# Designing a minibinder for a GNAT family acetyltransferase from Eubacteriales

Target sequence: MNFRHKISIPIEEEAEYIGNMLLQFNLKSKPLTQEKPFISINRCIKDENGEVIGGILACMALWHTLSIDTLWVKEEFRNQGIANQLLIIVEDKAISMGCYIAYLSTYDFQAKDFYLKKGYEIFGVLEDCPKGHRLYHLCKRL

Starting binder sequence: SRNAALQENADELMARIGYLQERLAEAKKDAGTEEGRERIVQLRMQIRQARARLRIVLFLIEENS

Backbone model:
């Protein structure tokens, strides 16, 4: 060991150990503020027949941070304020539970402008993810 | 209690992973279509996220034991 260290491919148990040591360091550095580490905050909207026409899937994670994982509205119901209603409901619920920041990723076409109008800011852009396209990382202080 | 909340979270994530794995098996039957291939990609991404969250919860259960 003191003479030199060898690099190798870890077996599964060694890979698990490495991951756990980083996790242990991170959690000692900033302990969780939530007793339940991942709390779903999901909402959907249905038409008169009970069919889902849109929804938002979000999670309050670790330190009262809000991850917005999915926001979708059926094509024929778009541009009617539904996405805005879903986003507001989830943001308001998250705020009531103590969330202070929301974040998400979206690709370079349509959703970026919607989030910018709702007070989200781009904090990162990954070019060529995939090739010829951009992935935007956005956040909003709640 | 903290242990009860951690176990509840692990149970929820395991149930979600199980459901997604069943949906993935179904989607693979349509792998010859573009719609089926798109569903496979989306389900794999969802499974990866749920597993990453479960790993954190299981680590916390071990730390509290």
């Amino acid at each position: 060991m003191n003479f030199r260290h060898k690099i190798s491919i870890p077996i599964e148990e060694e890979a698990e150990y490495i991951g756990n040591m980083l996790l242990q360091f991170n959690l000692k550095s900033k302990p969780l503020t939530q007793e339940k580490p991942f709390i779903s905050i999901n909402r959907c909207i249905k038409d008169e027949n009970g069919e889902v026409i849109g929804g938002i899937l979000a999670c309050m994670a670790l330190w009262h941070t809000l991850s917005i994982d999915t926001l979708w509205v059926k094509e024929e119901f778009r541009n009617q304020g539904i996405a805005n209603q879903l986003l507001i409901i989830v943001e308001d619920k998250a705020i009531s539970m103590g969330c202070y920041i929301a974040y998400l990723s979206t690709y370079d076409f349509q959703a970026k402008d919607f989030y910018l109008k709702k007070g989200y800011e781009i904090f990162g852009v990954l070019e060529d993810c995939p090739k010829g396209h951009r992935l935007y990382h956005l956040c909003k202080r709640l | 209690s903290r242990n009860a909340a951690l176990q509840e979270n692990a149970d929820e994530l395991m149930a979600r992973i199980g459901y997604l794995q069943e949906r993935l098996a179904e989607a693979k039957k349509d792998a010859g279509t573009e719609e089926g291939r798109e569903r496979i990609v989306q389900l794999r991404m969802q499974i990866r996220q749920a597993r990453a969250r479960l790993r954190i919860v299981l680590f916390l259960i071990e730390e509290n034991s």

All structures and binding outcomes here come from computation rather than measurement.

## R2S + L6R + F59M

The starting binder is the first template, the design to beat. Its Arg2 grazes target Glu35, Leu6 rests on target Pro37, and Phe59 lies against target Asn20, Leu23, Gln24 and Leu27. What happens when all three change?

The design is predicted to bind far worse and has no reliable placement on the target. Losing an aromatic ring and introducing a charge beside proline could both disrupt nonpolar packing.

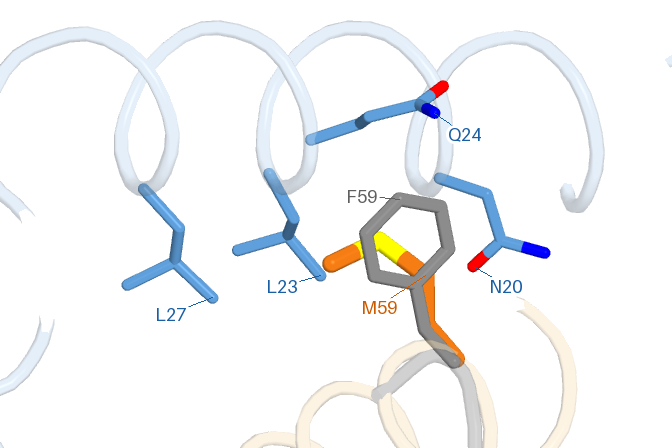
F59M near target Asn20, Leu23, Gln24 and Leu27, with the old side chain gray, the new one orange and target residues blue. The close-ups each come from a single predicted structure, whose polar contacts are dashed; the description keeps to bonds found in a majority of the models.

## A5I + M45K

Binder Ala5 sits against target Glu35 and Lys36, while Met45 has no stable partner. How do isoleucine and lysine compare?

This pair is predicted to bind better and becomes the template. Ile5 meets the same residues, perhaps covering more of their carbon chains, and Lys45 stays unengaged. Binder Glu8 loses its salt bridge to target Lys36, and binder Asn9 leaves target Pro37, so the contacts do not readily explain the gain.

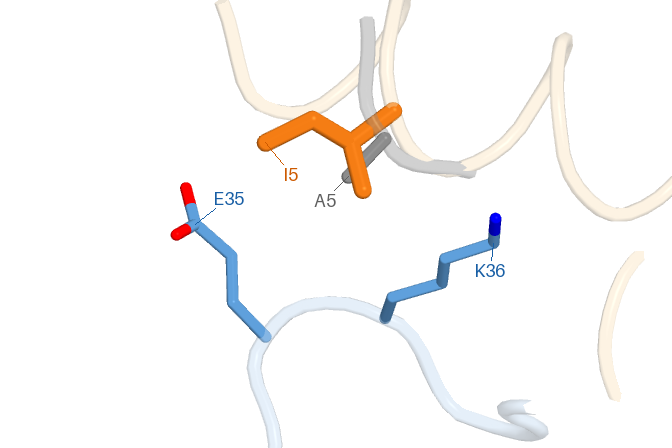
A5I beside target Glu35 and Lys36.

## R55N

Binder Arg55 only brushes target Gly19 and Leu23. Can a shorter, neutral residue stand in?

With asparagine, the design is predicted to bind far worse. Asn55 keeps just a faint touch on Leu23. Arginine's reach or charge may matter, though such light contacts hardly account for the drop.

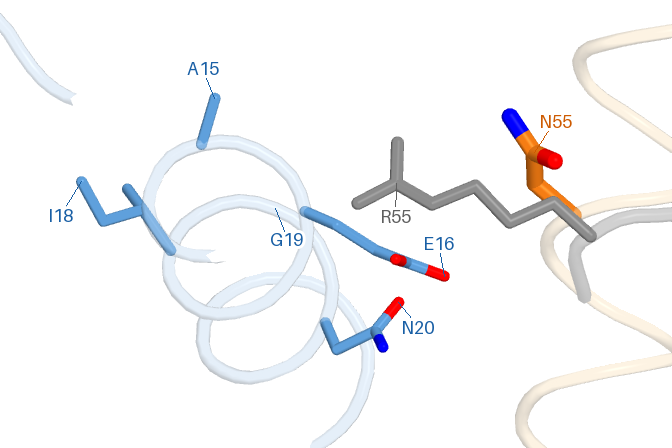
R55N near target Glu16, Gly19 and Asn20.

## E8Q

In the template, binder Glu8 makes only glancing contact with target Lys36. What does removing its charge do?

Gln8 is predicted to bind far worse, leaving the binder's position uncertain. Glutamine is nearly the same shape as glutamate, so attraction to the positive lysine probably counts even without a steady salt bridge.

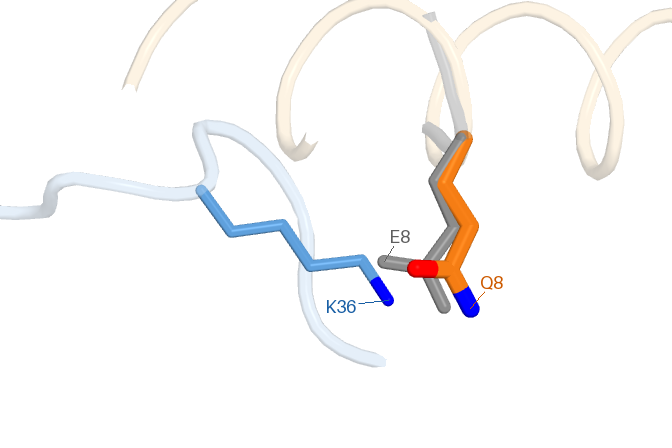
E8Q near target Lys36, with the variant overlaid on the template's pose.

## I5R + L13F

Binder Ile5 contacts target Glu35 and Lys36, and Leu13 skims target Phe38. How do larger side chains fare?

Together they are predicted to bind far worse. Phe13 presses against Phe38 and binder Glu8 regains its salt bridge to Lys36, but Arg5 touches only Lys36. Repulsion between those two positive side chains may outweigh the added contacts, although neither mutation is tested alone.

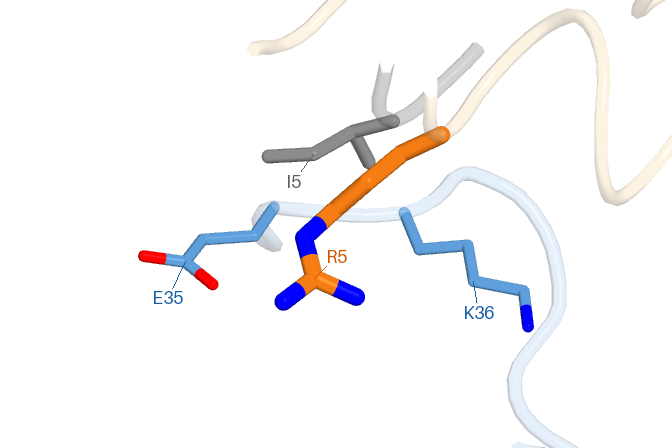
I5R beside target Glu35 and Lys36.

## N9W + R53N + F59N

Binder Asn9 touches target Lys36 and Phe38 and hydrogen-bonds to the latter's backbone. Arg53 lies on target Phe38 and Cys59 and forms a salt bridge with target Asp69, while Phe59 covers the target helix around Leu23. What follows from replacing all three?

No convincing complex emerges, and the design is predicted to bind far worse. The amide, positive charge and ring behind those contacts all vanish at once, so any could be responsible.

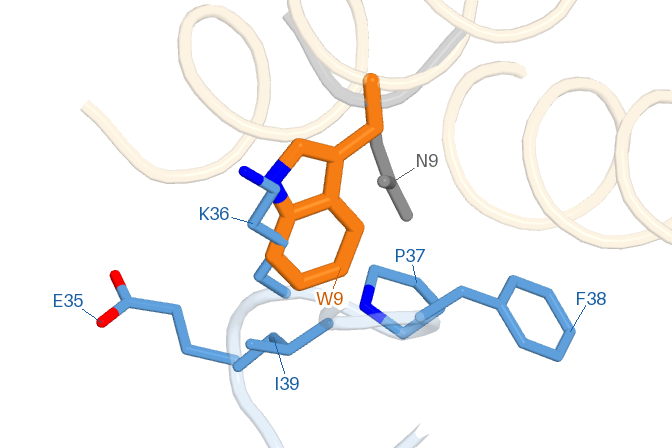
N9W near target Lys36, Pro37 and Phe38, with the variant overlaid on the template's pose.

## K45R + I56L + L60I

Binder Lys45 has no regular partner, Ile56 nestles against target Leu23, Phe38 and Leu62, and Leu60 meets target Leu27 and Pro37. How do chemically similar replacements perform?

They are predicted to bind far worse, with no dependable pose. Leucine and isoleucine branch at different carbons, so swapping them may spoil a close fit.

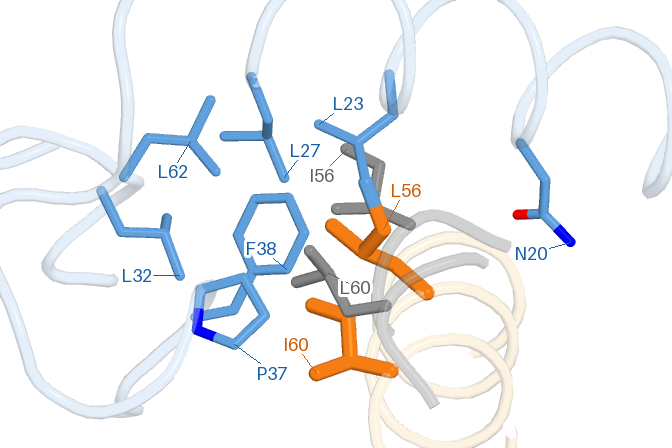
I56L + L60I among target Leu23, Leu27, Pro37, Phe38 and Leu62.

## I56L

Here only binder Ile56 changes, at its contact with target Leu23, Phe38 and Leu62. What does leucine do by itself?

Alone, it too is predicted to bind far worse. Leu56 reaches the same residues, but binder Leu60 loses target Pro37. The patch seems sensitive to shape, and this mutation could suffice to explain the previous result.

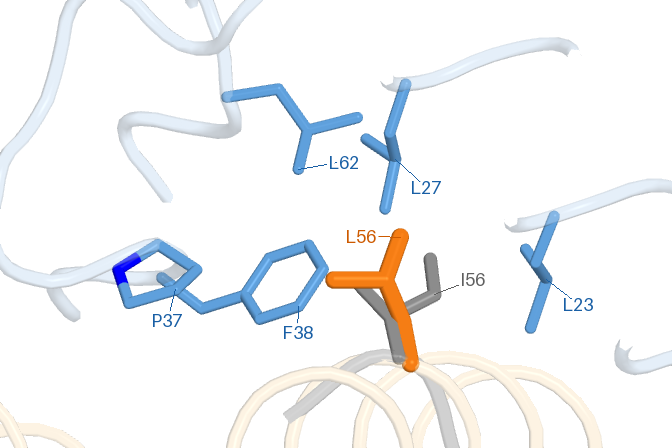
I56L near target Leu23, Pro37, Phe38 and Leu62.

## E12L

Binder Glu12 forms a salt bridge with target Lys36. Can a hydrophobic residue serve here?

The leucine design is predicted to bind far worse and finds no settled position. Leucine cannot pair with a charge, which again suggests that Lys36 needs acidic neighbors.

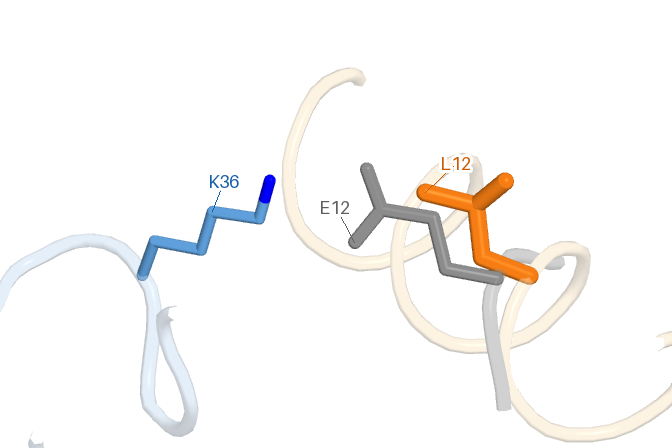
E12L near target Lys36, with the variant overlaid on the template's pose.

## V41L

Binder Val41 makes no lasting contact with the target. What difference does one more carbon make?

Leucine is predicted to bind better, and this design becomes the template. Leu41 reaches target Tyr107, Phe109 and Pro130, whose rings suit a nonpolar partner. Nearby, binder Glu38 now rests on Phe109, Gln42 hydrogen-bonds to target Gln110, and Lys45 bonds to the backbone of target Ser105. The longer side chain appears to anchor this stretch of the binder's second helix.

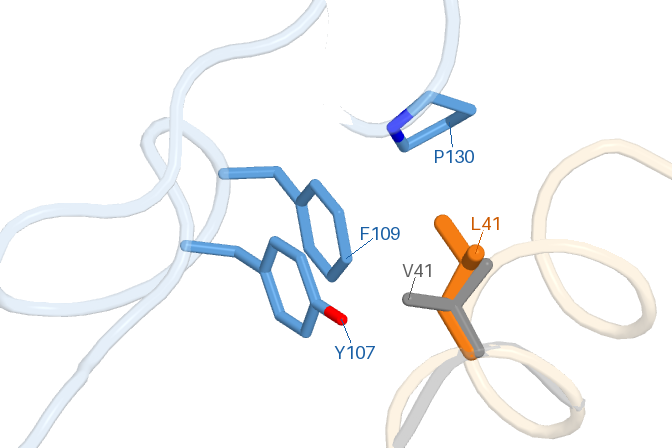
V41L near target Tyr107, Phe109 and Pro130, with the old binder overlaid on the new pose.

## R53S + R55T

Binder Arg53 now hydrogen-bonds to target Ser67, alongside its contacts with target Phe38, Cys59 and Asp69. Arg55 rests on target Gly19 and Leu23. Can small hydroxyl residues take over?

The pair is predicted to bind far worse, and its placement is unclear. Both replacements lack arginine's length and charge. The lost salt bridge to Asp69 is a plausible cause, but shortening Arg55 was already costly alone.

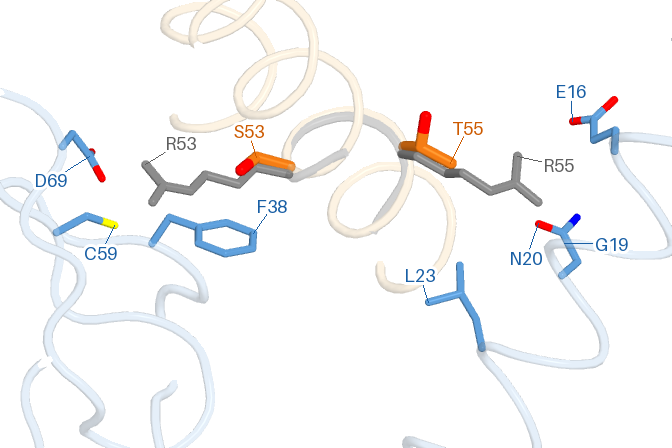
R53S + R55T near target Gly19, Leu23, Phe38, Cys59 and Asp69, with the variant overlaid on the template's pose.

## E12N + Q42I + K45E

Binder Glu12 pairs with target Lys36, and Gln42 bonds to target Gln110. Lys45 hydrogen-bonds to the backbone and side chain of target Ser105 and leans on target Tyr107. How does this combination fare?

It is predicted to bind far worse, without a trustworthy pose. Asparagine has no charge for the salt bridge, isoleucine's side chain cannot hydrogen-bond, and glutamate cannot replace lysine as a donor. Each may contribute.

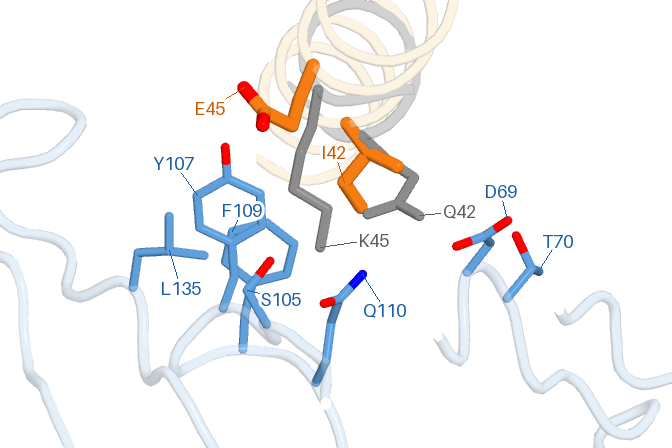
K45E + Q42I near target Ser105, Tyr107 and Gln110, with the variant overlaid on the template's pose.

## E12N + K45Q

Binder Glu12 and Lys45 engage target Lys36 and Ser105, respectively. What if both become neutral amides?

Again the design is predicted to bind far worse, with its position unresolved. Amides can hydrogen-bond, so charge or reach may be what is missing. Since E12L was damaging alone, the role of K45Q remains uncertain.

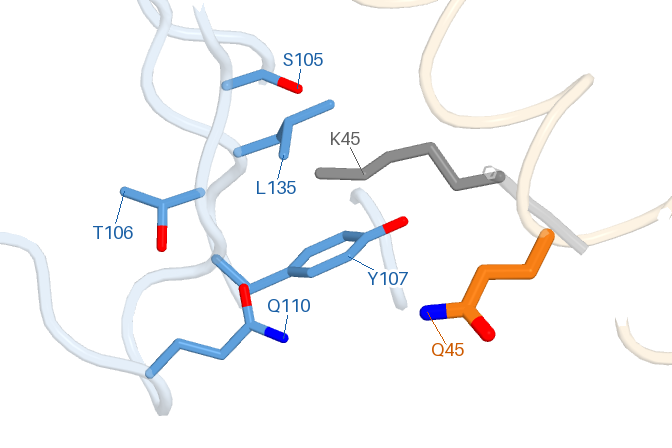
K45Q near target Ser105, Tyr107 and Gln110.

## L41N + K45H

Binder Leu41 sits on target Tyr107, Phe109 and Pro130, next to where Lys45 holds target Ser105. What do asparagine and histidine do here?

They are predicted to bind worse. Neither keeps a steady contact, and binder Glu38, Gln42 and Gln46 let go of target Phe109, Gln110 and Thr70, respectively. This largely undoes the contacts that came with V41L, consistent with leucine acting as an anchor.

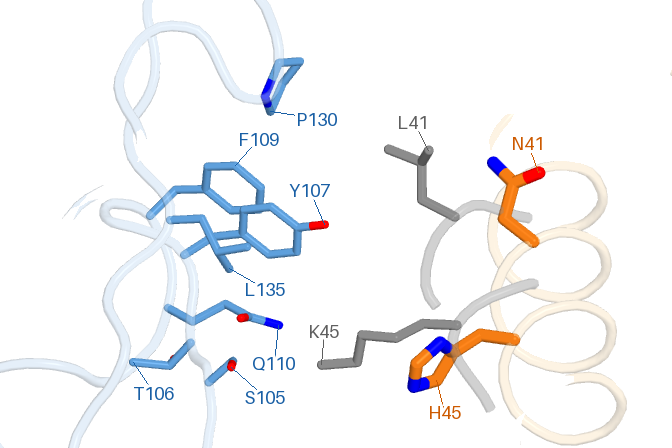
K45H + L41N near target Ser105, Tyr107, Phe109 and Pro130.

## N9A + Q46H + I56N

Binder Asn9 touches target Lys36 and bonds to the backbone of target Phe38. Gln46 hydrogen-bonds to target Thr70, and Ile56 contacts target Phe38 and Leu62. What is the effect of changing them together?

This design is predicted to bind far worse and cannot be placed reliably. Ala9 has no amide to offer the backbone, and Asn56 brings a polar group to an oily patch. Both are likely costs, while the effect of His46 is unknown.

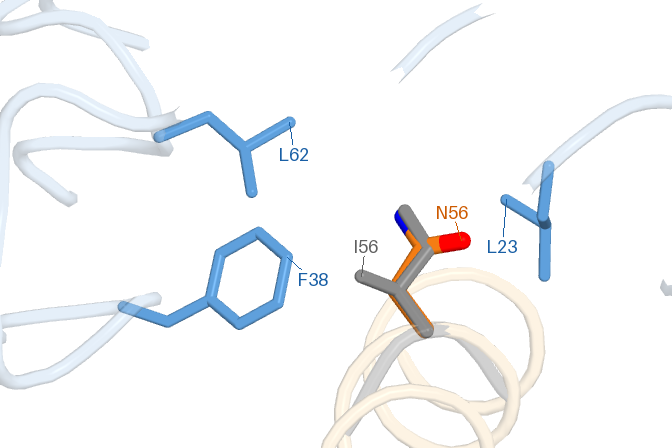
I56N near target Leu23, Phe38 and Leu62, with the variant overlaid on the template's pose.

## N9Q + K45M

Binder Asn9 and Lys45 bond to the target backbone at Phe38 and Ser105, respectively. How do a longer amide and an uncharged chain compare?

The result is predicted to bind far worse, with no well-defined complex. Glutamine may overshoot the backbone, and methionine lacks lysine's amino group, so both bonds could be lost.

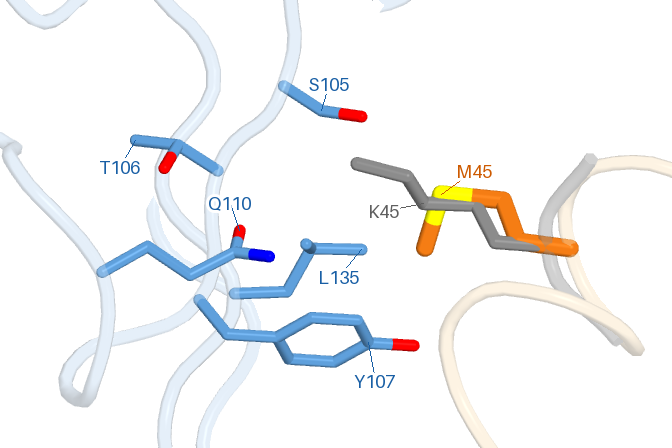
K45M near target Ser105, Tyr107 and Gln110, with the variant overlaid on the template's pose.

## N9D

Binder Asn9 lies against target Lys36 while bonding to the backbone of target Phe38. What happens when its amide becomes an acid?

Aspartate is predicted to bind worse. Asp9 forms a salt bridge with Lys36 but gives up the backbone bond, and binder Glu12 loses its own bridge to that lysine. Binder Ile5 and Val57 also part from target Glu35 and Pro37, respectively. The new charge seems to compete for an existing partner.

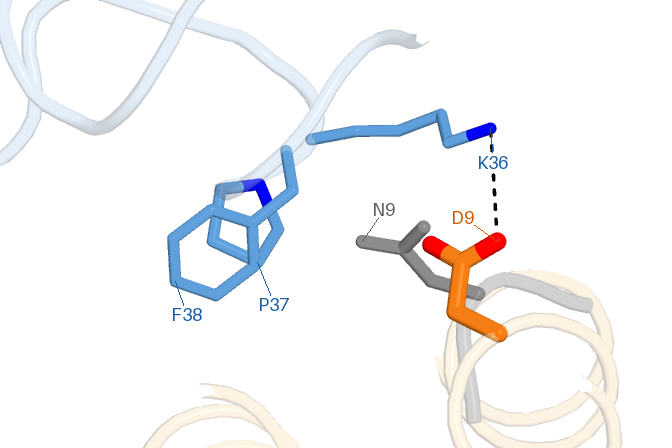
N9D beside target Lys36, Pro37 and Phe38.

## R16W + E38K + E62K

Binder Arg16 grazes target Leu57, Glu38 rests on target Phe109, and Glu62 just reaches target Asn20. How do a tryptophan and two lysines fare?

This design is predicted to bind better and is carried forward. Trp16 settles against Leu57, Lys38 keeps the contact with Phe109, and Lys62 has no stable partner. A broad ring on leucine is a plausible benefit, but the charge changes may also help, and no mutation can be singled out.

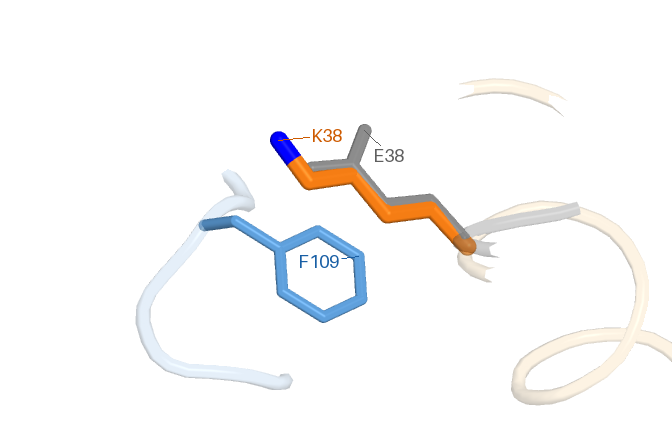
E38K beside target Phe109.

## The resulting binder

The best design carries A5I + R16W + E38K + V41L + M45K + E62K. It is predicted to bind far better than the start, with a confidently modelled interface.

Final sequence: SRNAILQENADELMAWIGYLQERLAEAKKDAGTEEGRKRILQLRKQIRQARARLRIVLFLIKENS

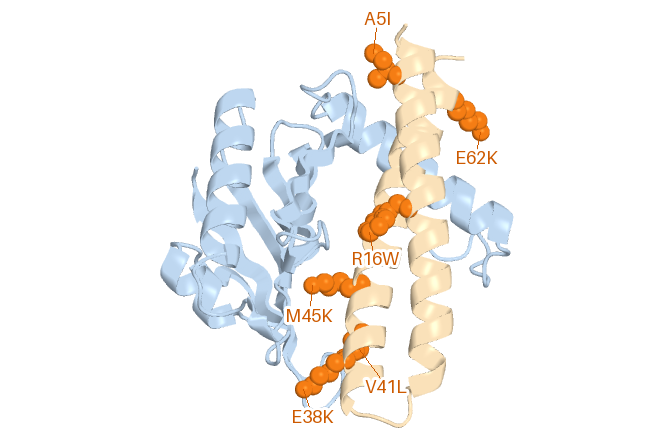
The whole final complex, with the target pale blue, the binder pale orange and side chains that differ from the start as orange spheres.

## What this target wants from a binder

Along the binder's first helix, the predictions favor acidic Glu8 and Glu12 around target Lys36, with neutral Asn9 bonding to the backbone of target Phe38. Nonpolar Ile5, Leu6 and Trp16 add packing, though their individual worth is untested.

On the second helix, they favor hydrophobic contact in two places. Binder Leu41 meets target Tyr107, Phe109 and Pro130, while binder Ile56, Val57, Phe59 and Leu60 cover the surface around target Leu23, Leu27, Pro37 and Phe38. Long polar residues lie between these patches. In the final model, binder Gln42, Lys45 and Gln46 bond to target Gln110, Ser105 and Thr70, respectively, and binder Gln49 and Arg53 engage target Ser67 and Asp69. Binder Arg55 reaches target Asn20 and the backbone of target Glu16.

The predictions argue against neutralizing binder Glu8 or Glu12, making Asn9 acidic, shortening Arg55 or reshaping Ile56, even to leucine. They also counsel care with lightly touching residues, which can matter more than their contacts suggest.